# Nanobody variants against plasmid stabilization system protein

The target is plasmid stabilization system protein, and the sequence shown may be one domain of it. Every structure and binding effect below is computed, not measured: plausible, perhaps, but still only a prediction. Residues are numbered sequentially along each chain shown, not by an antibody scheme.

Target: MDRYTVNTPQTIFDQIKSIKNYIQDVLLSPDAALKTSQLLLEGIKSLQTFPERGFDADEKVGRQISKQYKTFGIVIANRKYLLFYNINTEDKIVNVTHLLPVKSDYAKLFL

Starting binder, a nanobody (VHH): QVQLVESGGGLVQPGRSLRLSCAASGYTISRASAAWYRQAPGKQRELVASINRYGKLNYADSVKGRFTISRDNGKNTVYLQMNSLKPEDTAVYYCNVDGGQYWGQGTQVTVSS

## N58R

Introduce N58R, in CDR2 of the binder, and what you get is a predicted decline in binding. The incumbent here is the starting design, and the model can't place it on the target with confidence. The same is true of the variant, so there are no reliable contacts for N58 or for R58. The mutation swaps a small, neutral, polar side chain for a long, positively charged one, but the contacts don't explain why that should hurt. The incumbent keeps N58.

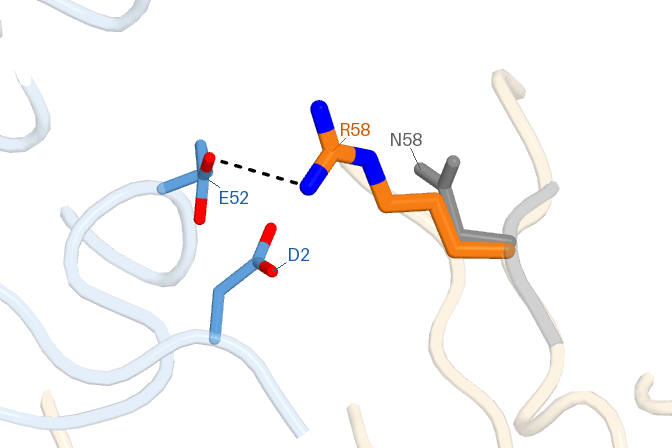
N58R, with the old side chain in gray, the new one in orange and the target's residues D2 and E52 in blue; the old binder is laid onto the new pose. In every panel, a dashed line is a polar contact in that particular model; only those that persist from model to model count as bonds in the text.

## Q101R

The Q101R variant, changed in CDR3, should bind the target far more tightly than the incumbent. Q101 has no trustworthy contacts, because the incumbent still lacks a confident pose. With R101 the model does settle on one: the arginine lies against the target's V75, and its positive charge sits close to the target's K60, which is also positive. That second feature looks unfavorable, so the gain probably owes more to the arginine's length, which lets it reach V75. R101 is carried forward.

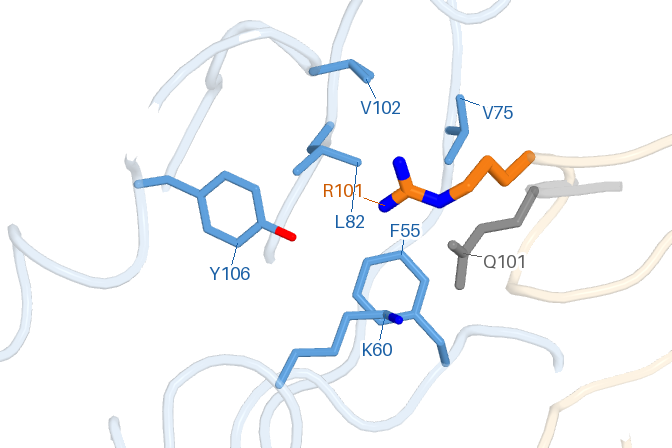
Q101R, shown with target residues F55, K60, V75, L82, V102 and Y106.

## R101G

Assuming the binder acquires R101G, the complex with the target is predicted to be far less stable. The incumbent's R101 touches the target's V75 and sits near K60. Glycine has no side chain to do either, and the confident pose disappears. Relief from the like charge at K60 evidently doesn't make up for this in the model. The likely reason is simply the loss of a side chain that reaches the target. R101 stays.

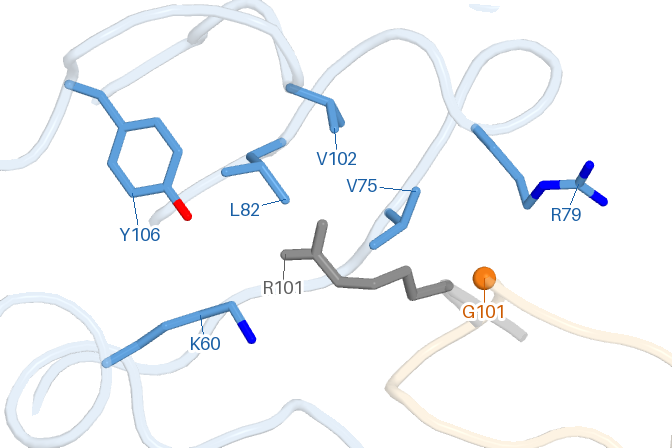
R101G, shown with target residues K60, V75, R79, L82, V102 and Y106.

## S50Y

After S50Y, in CDR2, the binder is predicted to hold on to the target more tightly than the incumbent does. S50 is small and rests only against the target's R53. Y50 covers more ground, touching the target's F50 and E52 as well as R53. A broad aromatic ring suits this patch, probably because it can lie against the phenylalanine while also covering the neighboring side chains. Y50 joins R101 in the incumbent.

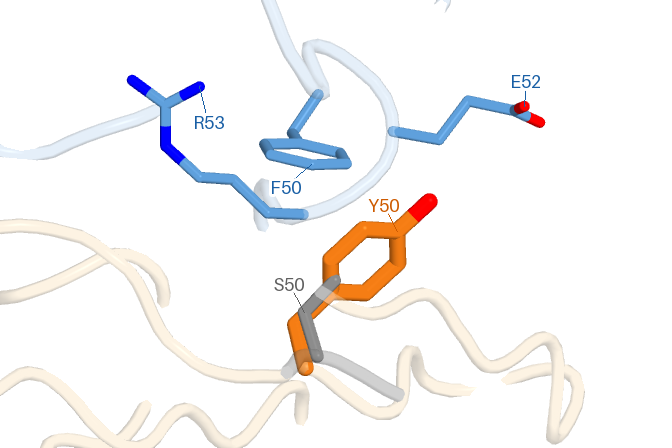
S50Y, shown with target residues F50, E52 and R53.

## N58M

Introduce N58M and what you get is a large predicted decline in binding. In the current incumbent, the binder's N58 sits against the target's F50, and M58 touches that same residue. On paper a greasy methionine beside a phenylalanine looks reasonable, and nothing in the listed contacts accounts for so large a loss. What can be said is that neither a charged side chain (R58, tried on the starting design) nor a greasy one improves on asparagine here. N58 stays.

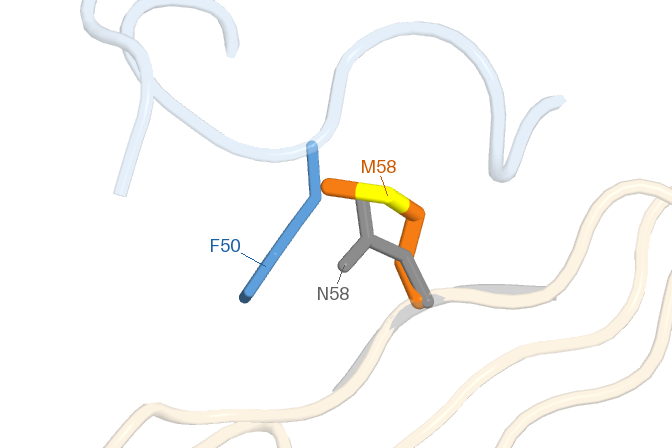
N58M, shown with target residue F50.

## Y50R

The Y50R variant should bind the target far less tightly than the incumbent. Y50 spreads over the target's F50, E52 and R53. With R50 the model no longer finds a confident pose, so no contacts can be credited to the arginine. E52 might seem to invite a positive charge, but the mutation gives up the aromatic ring and brings that charge into the neighborhood of the target's own R53, which may be why it fails. Y50 stays.

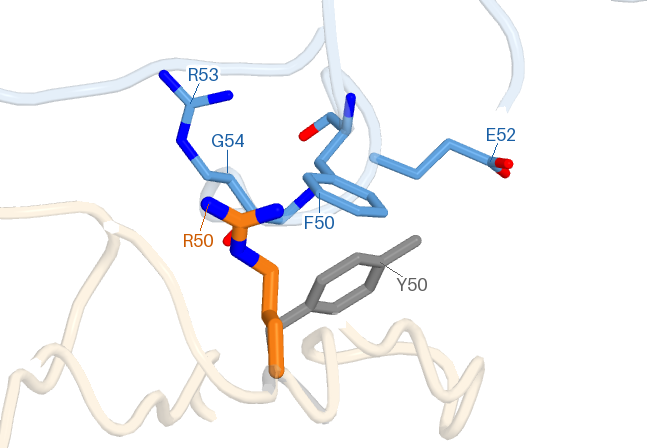
Y50R, laid onto the earlier design's pose, with target residues F50, E52, R53 and G54.

## R53W

Assuming the binder acquires R53W, in CDR2, the complex with the target is predicted to be more stable. The binder's R53 forms salt bridges with the target's D56 and E59. W53 gives those up, but lies against G54, F55, D56 and F72 and hydrogen-bonds to D56. Nearby contacts shift too: the binder's S33 now hydrogen-bonds to the backbone of G54, Y54 switches its hydrogen bond from D56 to E52, and D98 touches F55. A plausible reading is that a large aromatic surface is worth more than charge pairing beside two phenylalanines. W53 joins the incumbent, alongside Y50 and R101.

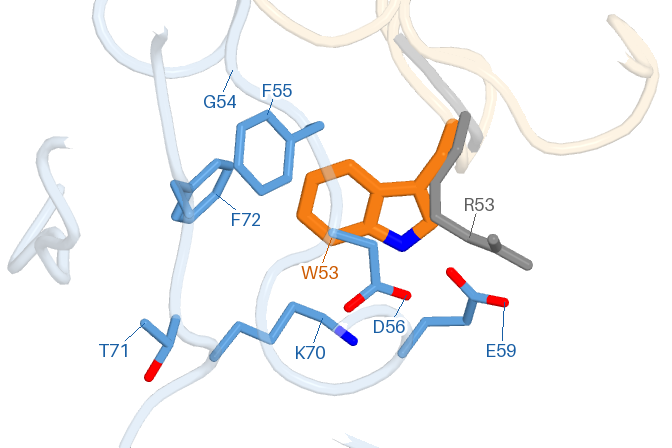
R53W, shown with target residues G54, F55, D56, E59, K70, T71 and F72.

## R101F

After R101F, the binder is predicted to hold on to the target about as tightly as the incumbent does. In the present incumbent, the only thing noted for R101 is its like charge near the target's K60. F101 removes that charge and touches F55, K60, V75 and L82, while the binder's Y27 gains a hydrogen bond to K60. All this extra contact might be expected to help, yet the prediction barely moves, and the contacts don't say why. With no gain to carry forward, R101 stays.

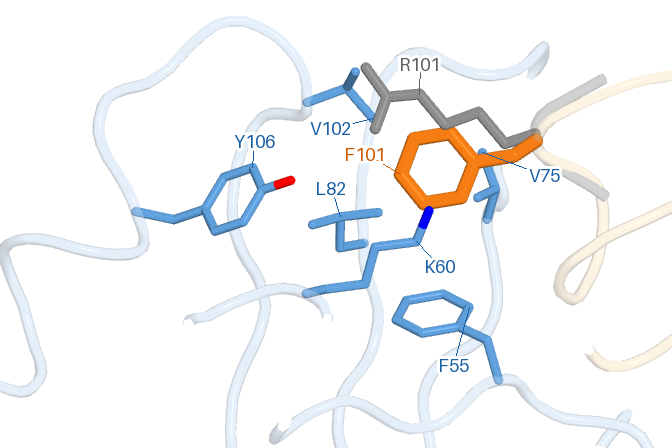
R101F, shown with target residues F55, K60, V75, L82, V102 and Y106.

## R101V

Introduce R101V and what you get is a predicted decline in binding. V101 also escapes the like charge near K60, and it touches the target's F55 and V75. Its side chain, though, is shorter than arginine's and smaller than phenylalanine's, so it may fill the space less well. Greasy character alone doesn't seem to be enough here. R101 stays.

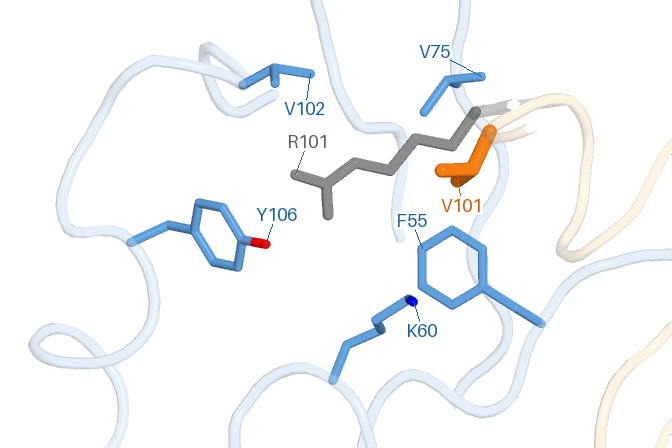
R101V, shown with target residues F55, K60, V75, V102 and Y106.

## S33I

The S33I variant, changed in CDR1, should bind the target far less tightly than the incumbent. S33 hydrogen-bonds to the backbone of the target's G54. I33 can't do that; it rests against R53, G54 and F55 instead. Meanwhile the binder's W53 loses its contact with G54 and its hydrogen bond to D56, and D98 loses touch with F55. The probable cause is that isoleucine is both bulkier than serine and unable to hydrogen-bond through its side chain. S33 stays.

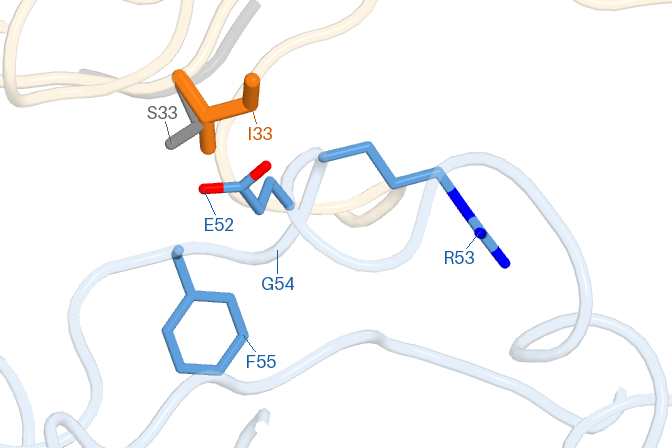
S33I, shown with target residues E52, R53, G54 and F55.

## Y50R, with W53 in place

Assuming the binder acquires Y50R in the W53 background, the complex with the target is again predicted to be far less stable. Y50 still covers the target's F50, E52 and R53, and R50 again leaves the model without a confident pose. The improved neighbor at position 53 doesn't rescue the arginine, which fits the earlier inference that this spot needs an aromatic ring more than a positive charge. Y50 stays.

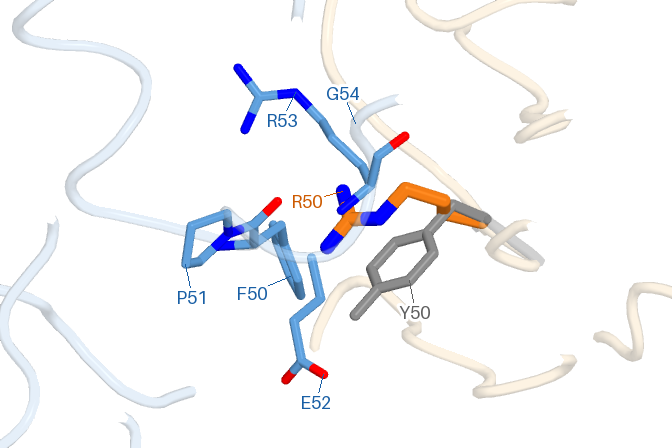
Y50R in the W53 background, laid onto the earlier design's pose, with target residues F50, P51, E52, R53 and G54.

## D98V

After D98V, in CDR3, the binder is predicted to hold on to the target much more loosely than the incumbent does. D98 touches the target's F55 and forms a salt bridge with K60. V98 keeps the contact with F55 but, having no charge, loses the salt bridge. That loss is the likely reason for the drop. D98 stays.

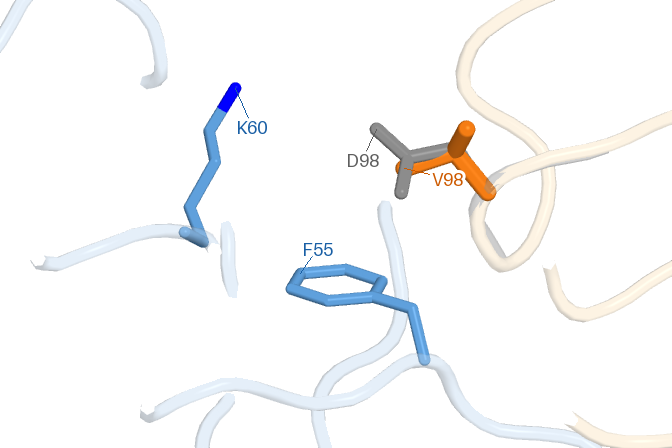
D98V, shown with target residues F55 and K60.

## R101K

Introduce R101K and what you get is no predicted shift in binding. Both side chains are long and positively charged. R101 sits near the target's K60, while K101 makes only slight contact with V75 and R79. Their similar size and identical charge probably explain the similar result. R101 stays.

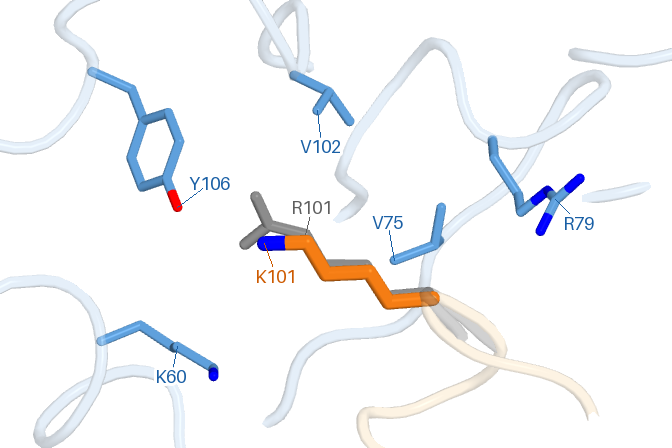
R101K, shown with target residues K60, V75, R79, V102 and Y106.

## W53I

The W53I variant should bind the target far less tightly than the incumbent. W53 lies against G54, F55, D56 and F72 and hydrogen-bonds to D56. I53 still touches F55, D56 and F72, but loses G54 and the hydrogen bond. Around it, the binder's S33 moves its hydrogen bond from the backbone of G54 to that of R53, and Y54 gives up its bond to E52. Isoleucine is greasy but smaller and not aromatic, which may leave this patch poorly covered. W53 stays.

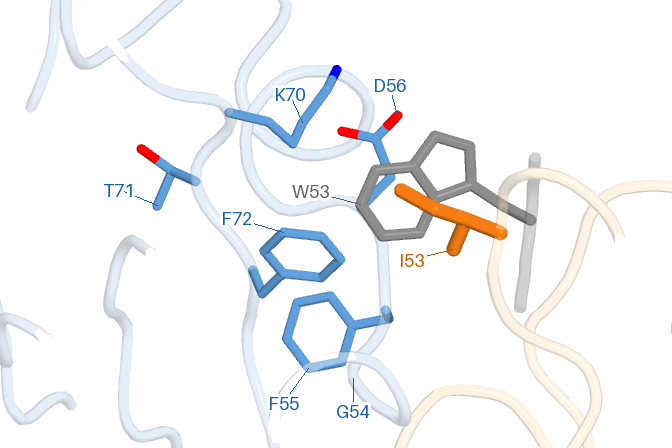
W53I, shown with target residues G54, F55, D56, K70, T71 and F72.

## S33V

Assuming the binder acquires S33V, the complex with the target is predicted to be less stable. V33, like I33, exchanges the hydrogen bond to the backbone of G54 for contact with R53, G54 and F55. The binder's W53 loses G54, Y54 loses F72 and D98 loses F55. Valine is smaller than isoleucine but equally unable to replace serine's hydrogen bond, which is the probable problem. S33 stays.

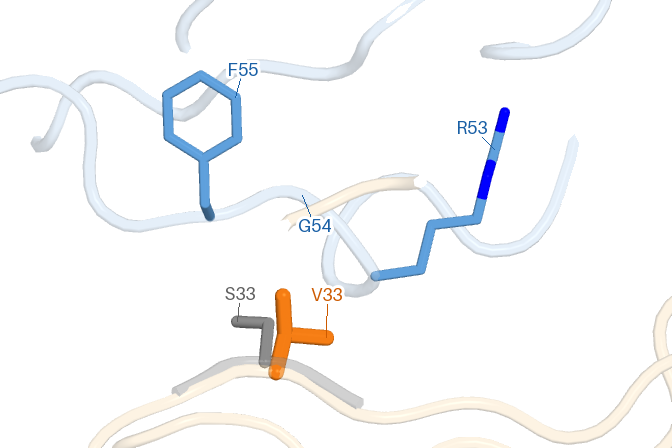
S33V, shown with target residues R53, G54 and F55.

## W53K

After W53K, the binder is predicted to hold on to the target more loosely than the incumbent does. K53 forms salt bridges with the target's D56 and E59, much as the original R53 did, but no longer touches G54, F55 or F72. The hydrogen bonds from S33 to the backbone of G54 and from Y54 to E52 are lost as well. Once more, charge pairing seems a poor exchange for aromatic surface. W53 stays.

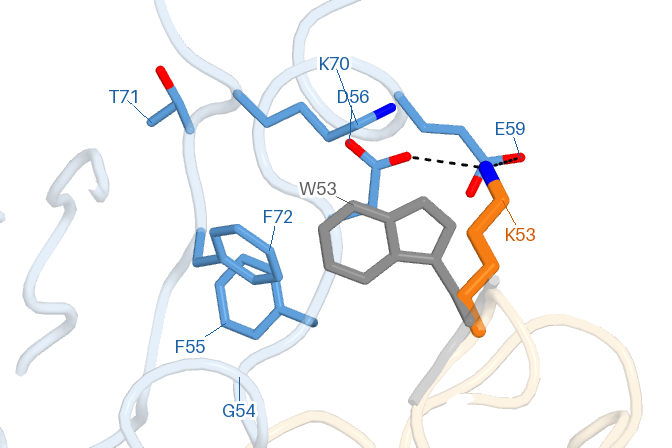
W53K, shown with target residues G54, F55, D56, E59, K70, T71 and F72.

## G99V

Introduce G99V, in CDR3, and what you get is a large predicted decline in binding. G99 pairs with the target's V75 through a hydrogen bond between the two backbones. With V99 the confident pose is gone. Valine still has a backbone, so the likely trouble is its added side chain, which may not fit where the chains run so close. G99 stays.

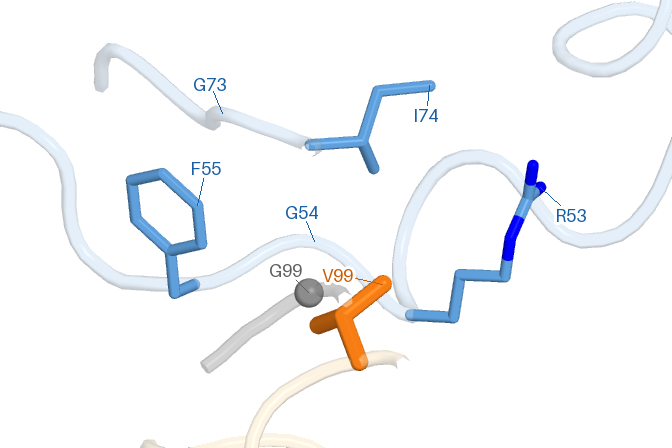
G99V, shown with target residues R53, G54, F55, G73 and I74.

## The best design

The overall best is the starting nanobody with Q101R, S50Y and R53W. It is predicted to bind far better than the start, and its modelled pose is confident.

Final binder: QVQLVESGGGLVQPGRSLRLSCAASGYTISRASAAWYRQAPGKQRELVAYINWYGKLNYADSVKGRFTISRDNGKNTVYLQMNSLKPEDTAVYYCNVDGGRYWGQGTQVTVSS

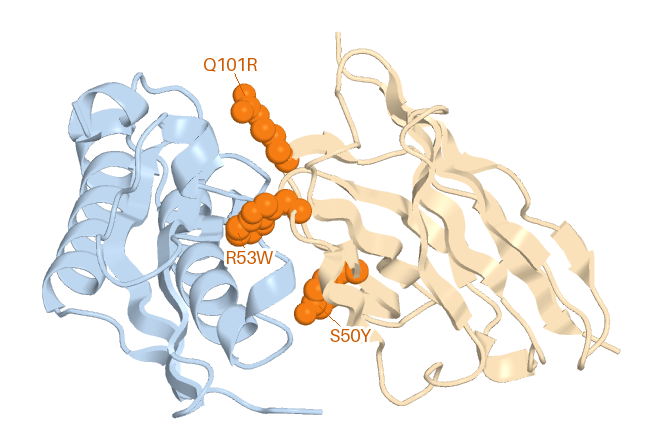
The whole final complex, with the target in pale blue, the binder in pale orange and the side chains that differ from the start as orange spheres.

## What this target wants from a binder

The predictions favor broad aromatic side chains in CDR2. Position 50 wants a tyrosine over the target's F50, E52 and R53; serine is weaker and arginine much worse. Position 53 wants a tryptophan against G54, F55, D56 and F72. Arginine and lysine can pair with D56 and E59 there, yet both rank lower, and isoleucine is too small a substitute.

Around that core, the predictions favor small or polar residues. Position 33 wants a serine that can hydrogen-bond to the backbone of G54, not a branched greasy residue. Position 58 is best left as asparagine, though the reason is unclear. In CDR3, position 98 wants a negative charge for K60, and position 99 wants glycine, next to the strand residue V75.

Position 101 is more forgiving, but it needs size: arginine, lysine and phenylalanine come out about level, valine is worse and glycine far worse. The binder's L47, N52, Y54 and K56 also touch the target in the final model, with K56 forming a salt bridge with E52, but none of them has been varied, so their importance remains open.